# Reading a minibinder's interface with a Bacteroidales glycosyltransferase

The surface this binder covers combines an exposed strand edge, a neighboring hydrophobic patch and stretches of loop near both ends of the chain. It belongs to a glycosyltransferase family 1 protein from a Bacteroidales bacterium.

The target sequence: MRQPVLKPFNDARSIGVILNLRNSNCPDTVAFLNQEAGRHGFKIHYLLVNLNKQPIPQWCLDYRMTVINYRRDFTHWGKLKSDVADKFINTEFDFLFAVSNHSHPVVTKIAALSKAGFKVGKYFSRDNPYDLTYRPSFSERDLELSREFVSNIHLITLPDNSDY

The starting minibinder, 90 residues long: MFKFKKNKRLELNPKFLKKLSKQKGKTNPRQIFFVAAVGYFQVQGKDKEIVKLYKKIIKLLEKGDKKLIKKLQKIFKKFLKKVVKFLEKQ

Computed backbone of the complex, before any changes:
Amino acid sequence: MRQPVLKPFNDARSIGVILNLRNSNCPDTVAFLNQEAGRHGFKIHYLLVNLNKQPIPQWCLDYRMTVINYRRDFTHWGKLKSDVADKFINTEFDFLFAVSNHSHPVVTKIAALSKAGFKVGKYFSRDNPYDLTYRPSFSERDLELSREFVSNIHLITLPDNSDY
Amino acid sequence: MFKFKKNKRLELNPKFLKKLSKQKGKTNPRQIFFVAAVGYFQVQGKDKEIVKLYKKIIKLLEKGDKKLIKKLQKIFKKFLKKVVKFLEKQ
């Protein structure tokens, strides 16, 4: 069973991000997070969930991205049919950030199975798989949630000379 | 000085807090600060014992005295248990 480990963001080396391709500003969210990864020196691996019948966009064809498709990878019960997400699930990310305003069962399942040290996502019920949840008080998009996540993670850094 | 700005409706999962309270070993002081701050704001001052424990945690973190690490860990575990109990009462 996963034992939670909260690492300071400045020490983070790897972050897993779950995105729903139906959300309107997904490319902007990826661009923002890639920029932050470059600035802070951590690596991001994306799990992109395609829940629509549209073709997978060209920008999704990237070694940092795992794509889960609507009909290919799901049973009619909403369970993953294959091991397509296994690499993502078994990667021991320092942080997992589920940047989705939807409580789709596949996102919840993958987050629950993930070996990430600390899991962040949207609150939808007490049975959610996240260690830290966000409850939106306003209509917020994935980009705004991503900015808030990065900002909040920086706030957990202790002041200088706090080393025990 | 430790500072944590109030954030929009960040909430720690009681299941996570319970697991952390039962975890063997020491919790890193940076993790203690974050968890205590979010938990304190999540309770919104509605439990006087939680407020007292939070203030003790902050004072111990500000001292940074290695001799007080065991005391810090003990108070943090008590804080976690009180927050879990408060949150489970909804």

Every structure and binding effect here is computed rather than measured.

At the start, binder residues 9 to 13 run along the target's strand edge, hydrogen bonding to the backbone of Arg135, Thr133 and Asp131. The binder's first two helices bring Phe16 and Phe34 to the hydrophobic patch, while its later helices meet the target's terminal Tyr164. Each trial modifies the current lead, the best design so far, and is compared with it.

## The binder's N-terminal region and strand

What consequence does Phe2→Val, in the binder's opening loop, have for binding? Essentially none is predicted. Phe2 only grazes target Ser162, whereas valine rests against target Leu155, and elsewhere binder Lys66 loses contact with target Tyr164. The exchange brings no evident advantage, so the starting design remains the current lead.

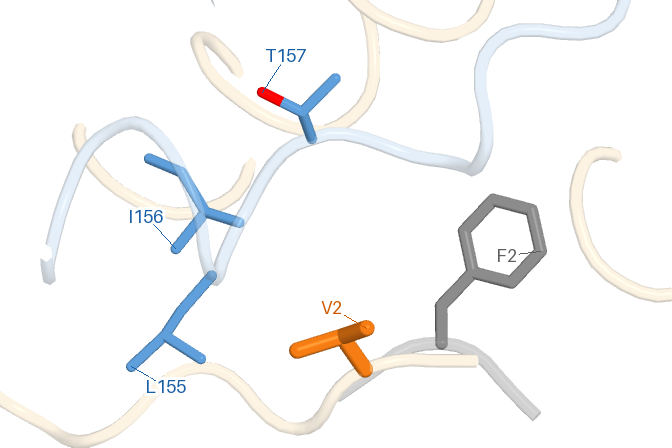
Phe2→Val near target Leu155, Ile156 and Thr157, with the old binder laid onto the new pose, the old side chain gray, the new one orange and target residues blue. Each close-up shows one of several predicted models, with close polar atoms joined by dashes; the text counts only contacts that most of the models share.

Is Lys15→Gly, in the binder's first helix, a gain, a loss or neutral? Neutral, by prediction. Neither residue makes a lasting contact with the target, which may be why the side chain is dispensable. Binder Lys66 again leaves target Tyr164, and the substitution is not kept.

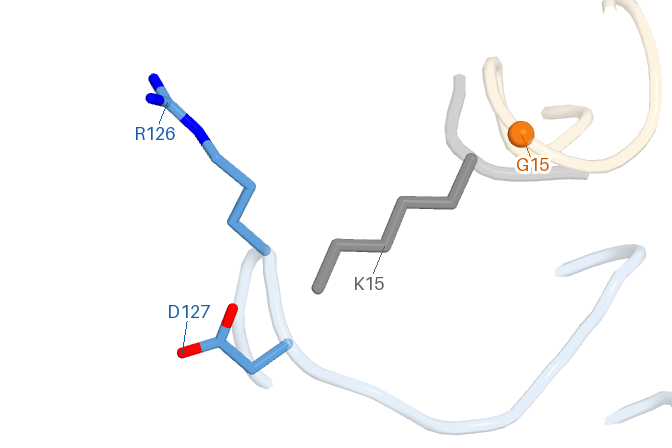
Lys15→Gly, shown with target Arg126 and Asp127.

What affinity change should we expect from Leu12→Thr, in the binder's strand? A predicted decrease. Leucine sits against target Leu132, while threonine only brushes that residue and Asp131. The shorter, more polar side chain probably covers this hydrophobic spot less well, and Leu12 stays.

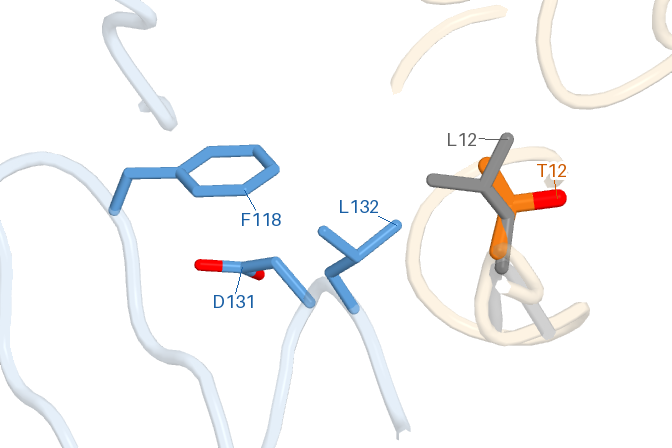
Leu12→Thr beside target Phe118, Asp131 and Leu132.

## The helices and the approach to the strand

Does pairing Arg30→Leu with Gln90→Gly compromise binding? No, modelled binding is intact, though no better, and neither is kept. In the binder's second helix, leucine preserves arginine's contact with target Leu158 but not with Pro8. The binder's last residue skims target Arg126 either way.

The pose also shifts: binder Lys8, Gln23 and Thr27 engage target Glu148, Pro4 and Leu6, respectively, while binder Leu60 and Leu72 release target Tyr164. These changes may offset one another.

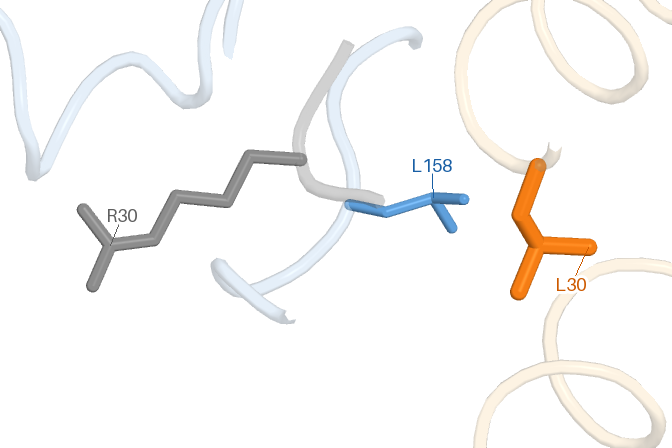
Arg30→Leu beside target Leu158, with the old binder laid onto the new pose.

Where does Arg9→Ile belong: stronger binder, weaker binder or no change? Weaker binder, the prediction says, so it is dropped. In the loop entering the binder's strand, both residues lie against target Arg135 and share a backbone hydrogen bond with it. The contacts do not explain the loss.

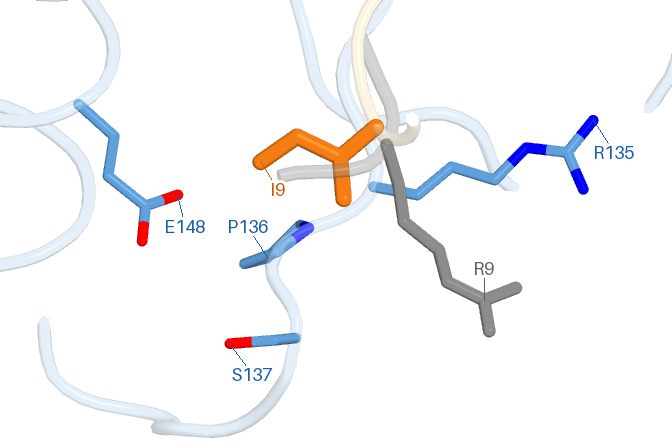
Arg9→Ile with target Arg135, Pro136, Ser137 and Glu148.

What do Phe16→Lys, Leu60→Met and Leu72→Val together do to binding? Predicted binding becomes much weaker, and the variant cannot be placed reliably on the target. In the current lead, Phe16 nestles against target Pro4, Phe118 and Asp131, while Leu60 and Leu72, in the third and fourth helices, meet target Tyr164. Putting a charge in the ring's largely hydrophobic seat is a plausible cause, but the three effects cannot be separated. All are discarded.

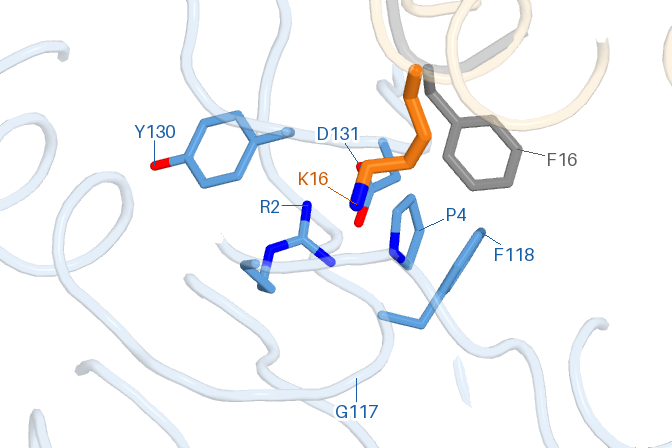
Phe16→Lys among target Pro4, Phe118 and Asp131, with the variant laid onto the earlier design's pose.

Would you call Lys8→Leu with Ile69→Val a gain, a loss or neutral? The computed result is neutral. Binder loop residue Lys8 has no regular partner, whereas leucine reaches target Tyr134 and Glu148. In the fourth helix, the smaller valine maintains isoleucine's contact with target Tyr164. Added contact need not improve a design, and the current lead stands.

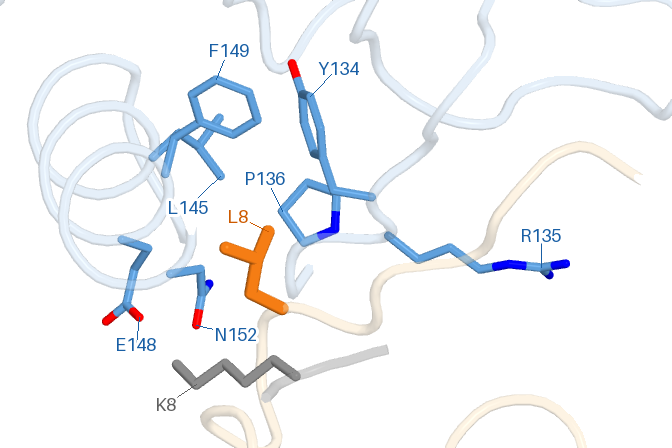
Lys8→Leu near target Tyr134, Leu145 and Glu148.

How is affinity expected to move with Lys15→Tyr and Phe34→Met? Sharply down, with no dependable pose predicted, so both are rejected. Lys15 has no stable target contact to lose, but Phe34, in the second helix, lies among target Leu6, Leu132 and Ile156. Flexible methionine may fill that hydrophobic space less well than a flat ring. The earlier tolerance of glycine at position 15 points toward Phe34, although it does not clear a bulky tyrosine.

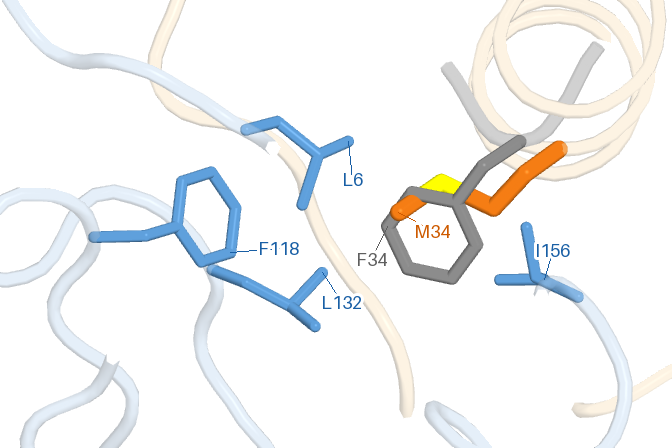
Phe34→Met among target Leu6, Phe118, Leu132 and Ile156.

Can you tell whether Arg9→Asn with Val38→Pro compromises binding? Yes, predicted binding suffers, and the pair is set aside. Asn9 retains the backbone hydrogen bond to target Arg135 and also touches Tyr134 and Pro136. Binder position 38 trades a faint contact with target Leu132 for one with Ile156, and binder Lys66 leaves target Tyr164. Proline cannot donate a backbone hydrogen bond and may distort the second helix, though this trial does not isolate it.

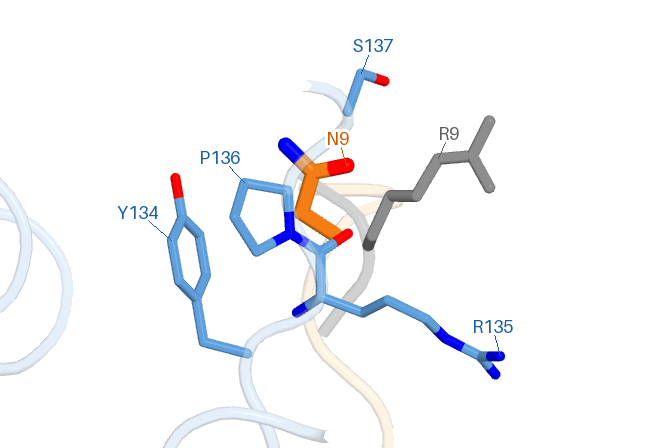
Arg9→Asn alongside target Tyr134, Arg135 and Pro136.

## Around the target's tail

Which bin takes Glu11→Ala with Leu60→Phe: stronger, weaker or no change? No change is predicted, and neither is adopted. Alanine keeps the binder strand's backbone hydrogen bonds to target Thr133 but gives up the salt bridge to target Arg135, against which binder Arg9 also stops resting. Phe60 only grazes target Tyr164, losing Leu60's backbone hydrogen bond. Neither that bond nor the salt bridge appears essential.

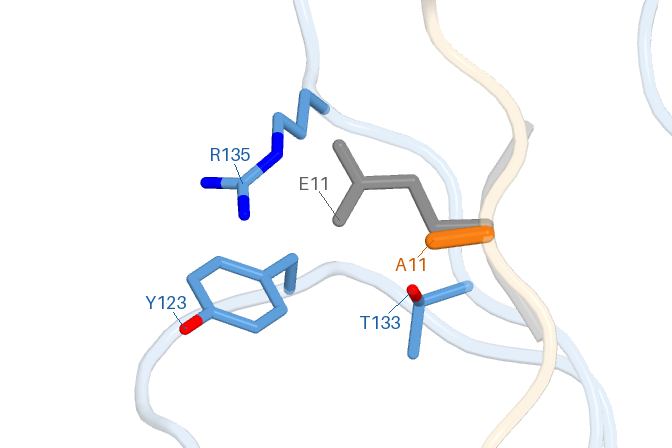
Glu11→Ala with target Tyr123, Thr133 and Arg135.

What follows for binding from Gly64→Ser, in the loop between the binder's last two helices? Modelled binding is about the same. Both residues have only a glancing contact with target Tyr164, and binder Lys66 slips off that ring. The added hydroxyl finds no steady partner on the target, and serine is not retained.

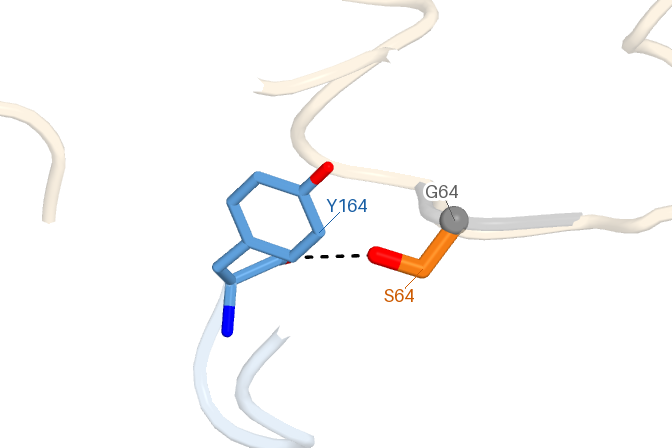
Gly64→Ser near target Tyr164, with the old binder laid onto the new pose.

Should Gly64→Lys be called a gain, a loss or neutral? A predicted gain, and it becomes the current lead. Lysine itself still hardly reaches target Tyr164, but the pose shifts. Target Glu148 gains a hydrogen bond from binder Asn7 and a salt bridge with binder Arg9, while binder Phe16 and Arg30 part from target Pro4 and Leu158, respectively. Since serine does not help, lysine's length or charge may matter more than the removal of glycine, though its own contacts do not show how.

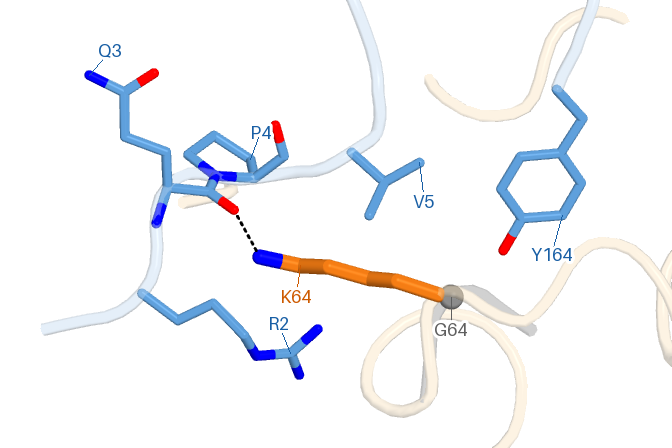
Gly64→Lys with target Arg2, Gln3, Pro4, Val5 and Tyr164, the old binder laid onto the new pose.

## The second helix and the strand edge

What is the expected affinity change for Phe33→Arg, in the binder's second helix? A decrease is computed, so Phe33 stays. Although it touches target Leu158 in the starting design, it has no steady partner in the current lead, and arginine finds none. The effect seems indirect: the pose moves, breaking binder Asn7's hydrogen bond to target Glu148 and binder Arg9's salt bridges to target Glu140 and Glu148. New contacts, from binder Lys8 to target Glu148 and from binder Phe16 and Lys19 to target Pro4, apparently fail to compensate.

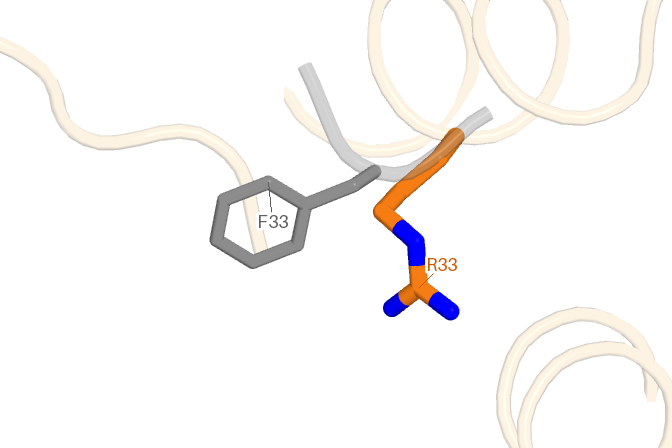
Phe33→Arg, with no target residue near enough to draw.

Do Glu11→Ile and Phe16→Tyr compromise binding? They don't; they are predicted to strengthen it, and both join the current lead. Isoleucine keeps the backbone hydrogen bonds to target Thr133 and replaces the salt bridge with packing against target Tyr123 and Arg135. Its branched, nonpolar side chain also suits a strand. Tyrosine preserves an aromatic ring against target Phe118 and Asp131 and recovers Pro4.

As the pose shifts, binder Asn13 hydrogen bonds to the backbone of target Asn128, binder Lys19 and Phe34 meet target Pro4 and Leu6, respectively, and binder Asn7 releases target Glu148. Either substitution, or both, could be responsible.

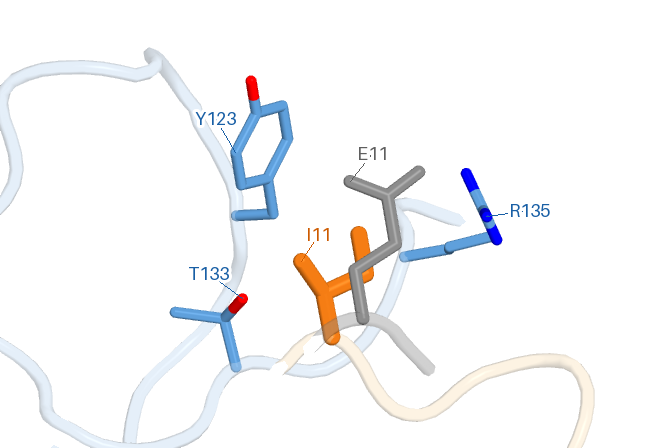
Glu11→Ile beside target Tyr123, Thr133 and Arg135.

On this new background, does Phe33→Arg sort as stronger, weaker or no change? No change in predicted binding, and it is not carried forward. Again, neither side chain holds on to the target. Binder Lys19 and Arg30 gain hydrogen bonds to the backbone of target Arg2 and Leu158, respectively, while binder Phe34 loses target Leu6. A substitution's cost evidently can depend on the design around it.

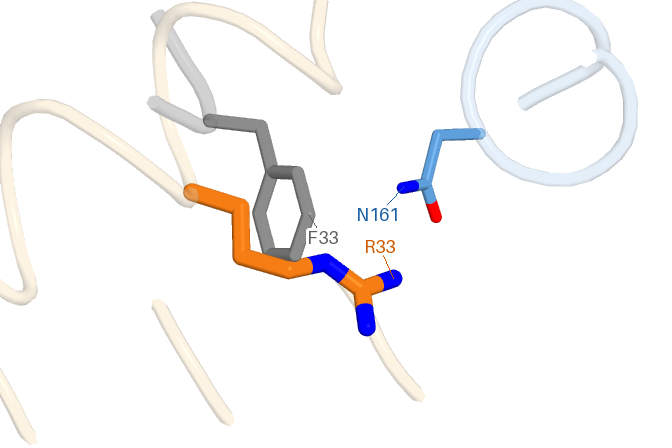
Phe33→Arg, shown with target Asn161.

What consequence do Arg9→Asn, Lys19→Tyr and Phe41→Asn have together? Predicted binding becomes stronger, and all three are kept. Asn9 gives up the salt bridge to target Glu140, preserves the backbone hydrogen bond with target Arg135 and settles against target Phe138. In the first helix, Tyr19 covers target Gln3 as well as Pro4, perhaps because a ring offers a broader face than lysine. Position 41, in the second helix, has no lasting target contact before or after, and binder Phe34 loses target Leu6.

No single substitution can take the credit. Still, asparagine's presence here adds to the suspicion that proline causes the earlier loss.

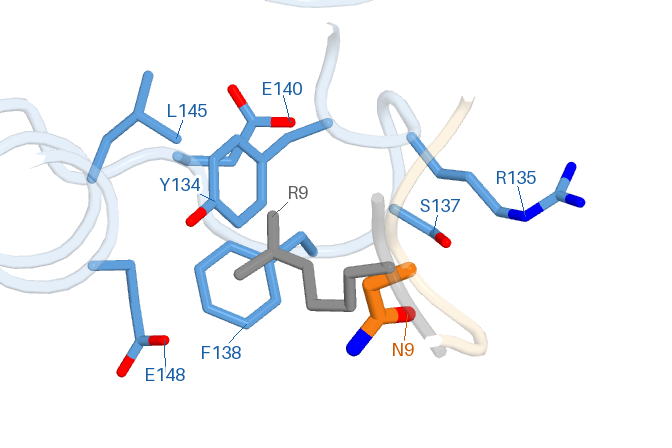
Arg9→Asn near target Arg135, Phe138 and Glu140.

## The whole interface

This last design is the best overall, and is predicted to bind far better than the start. It carries Arg9→Asn, Glu11→Ile, Phe16→Tyr, Lys19→Tyr, Phe41→Asn and Gly64→Lys.

Its sequence: MFKFKKNKNLILNPKYLKYLSKQKGKTNPRQIFFVAAVGYNQVQGKDKEIVKLYKKIIKLLEKKDKKLIKKLQKIFKKFLKKVVKFLEKQ

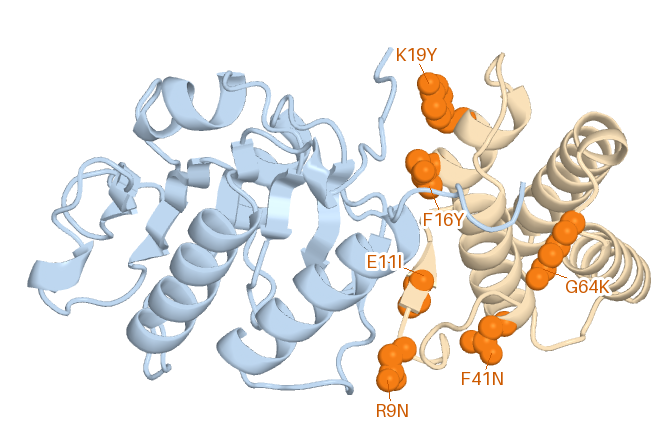
The final complex, with the target pale blue, the binder pale orange and side chains that differ from the start as orange spheres.

So what does this target want? The predictions favor a binder that pairs its backbone with target Asp131, Thr133 and Arg135, with leucines at binder positions 10 and 12 covering target Leu132 and binder Asn13 hydrogen bonding to the adjacent loop. The best combination has nonpolar isoleucine at position 11 and asparagine at 9, with no need for their predecessors' salt bridges.

Beside the strand, the predictions favor aromatic rings: binder position 16 against target Pro4 and Phe118, position 19 against Gln3 and Pro4, and position 34 against Leu132 and Ile156. Lysine is preferred at binder position 64, apparently indirectly, while several individual contacts with target Tyr164 seem expendable.

They argue against threonine at binder position 12 and isoleucine at 9. With less certainty, because these come in combinations, they also warn against a charge at 16, giving up the ring at 34, and proline at 38 within the second helix.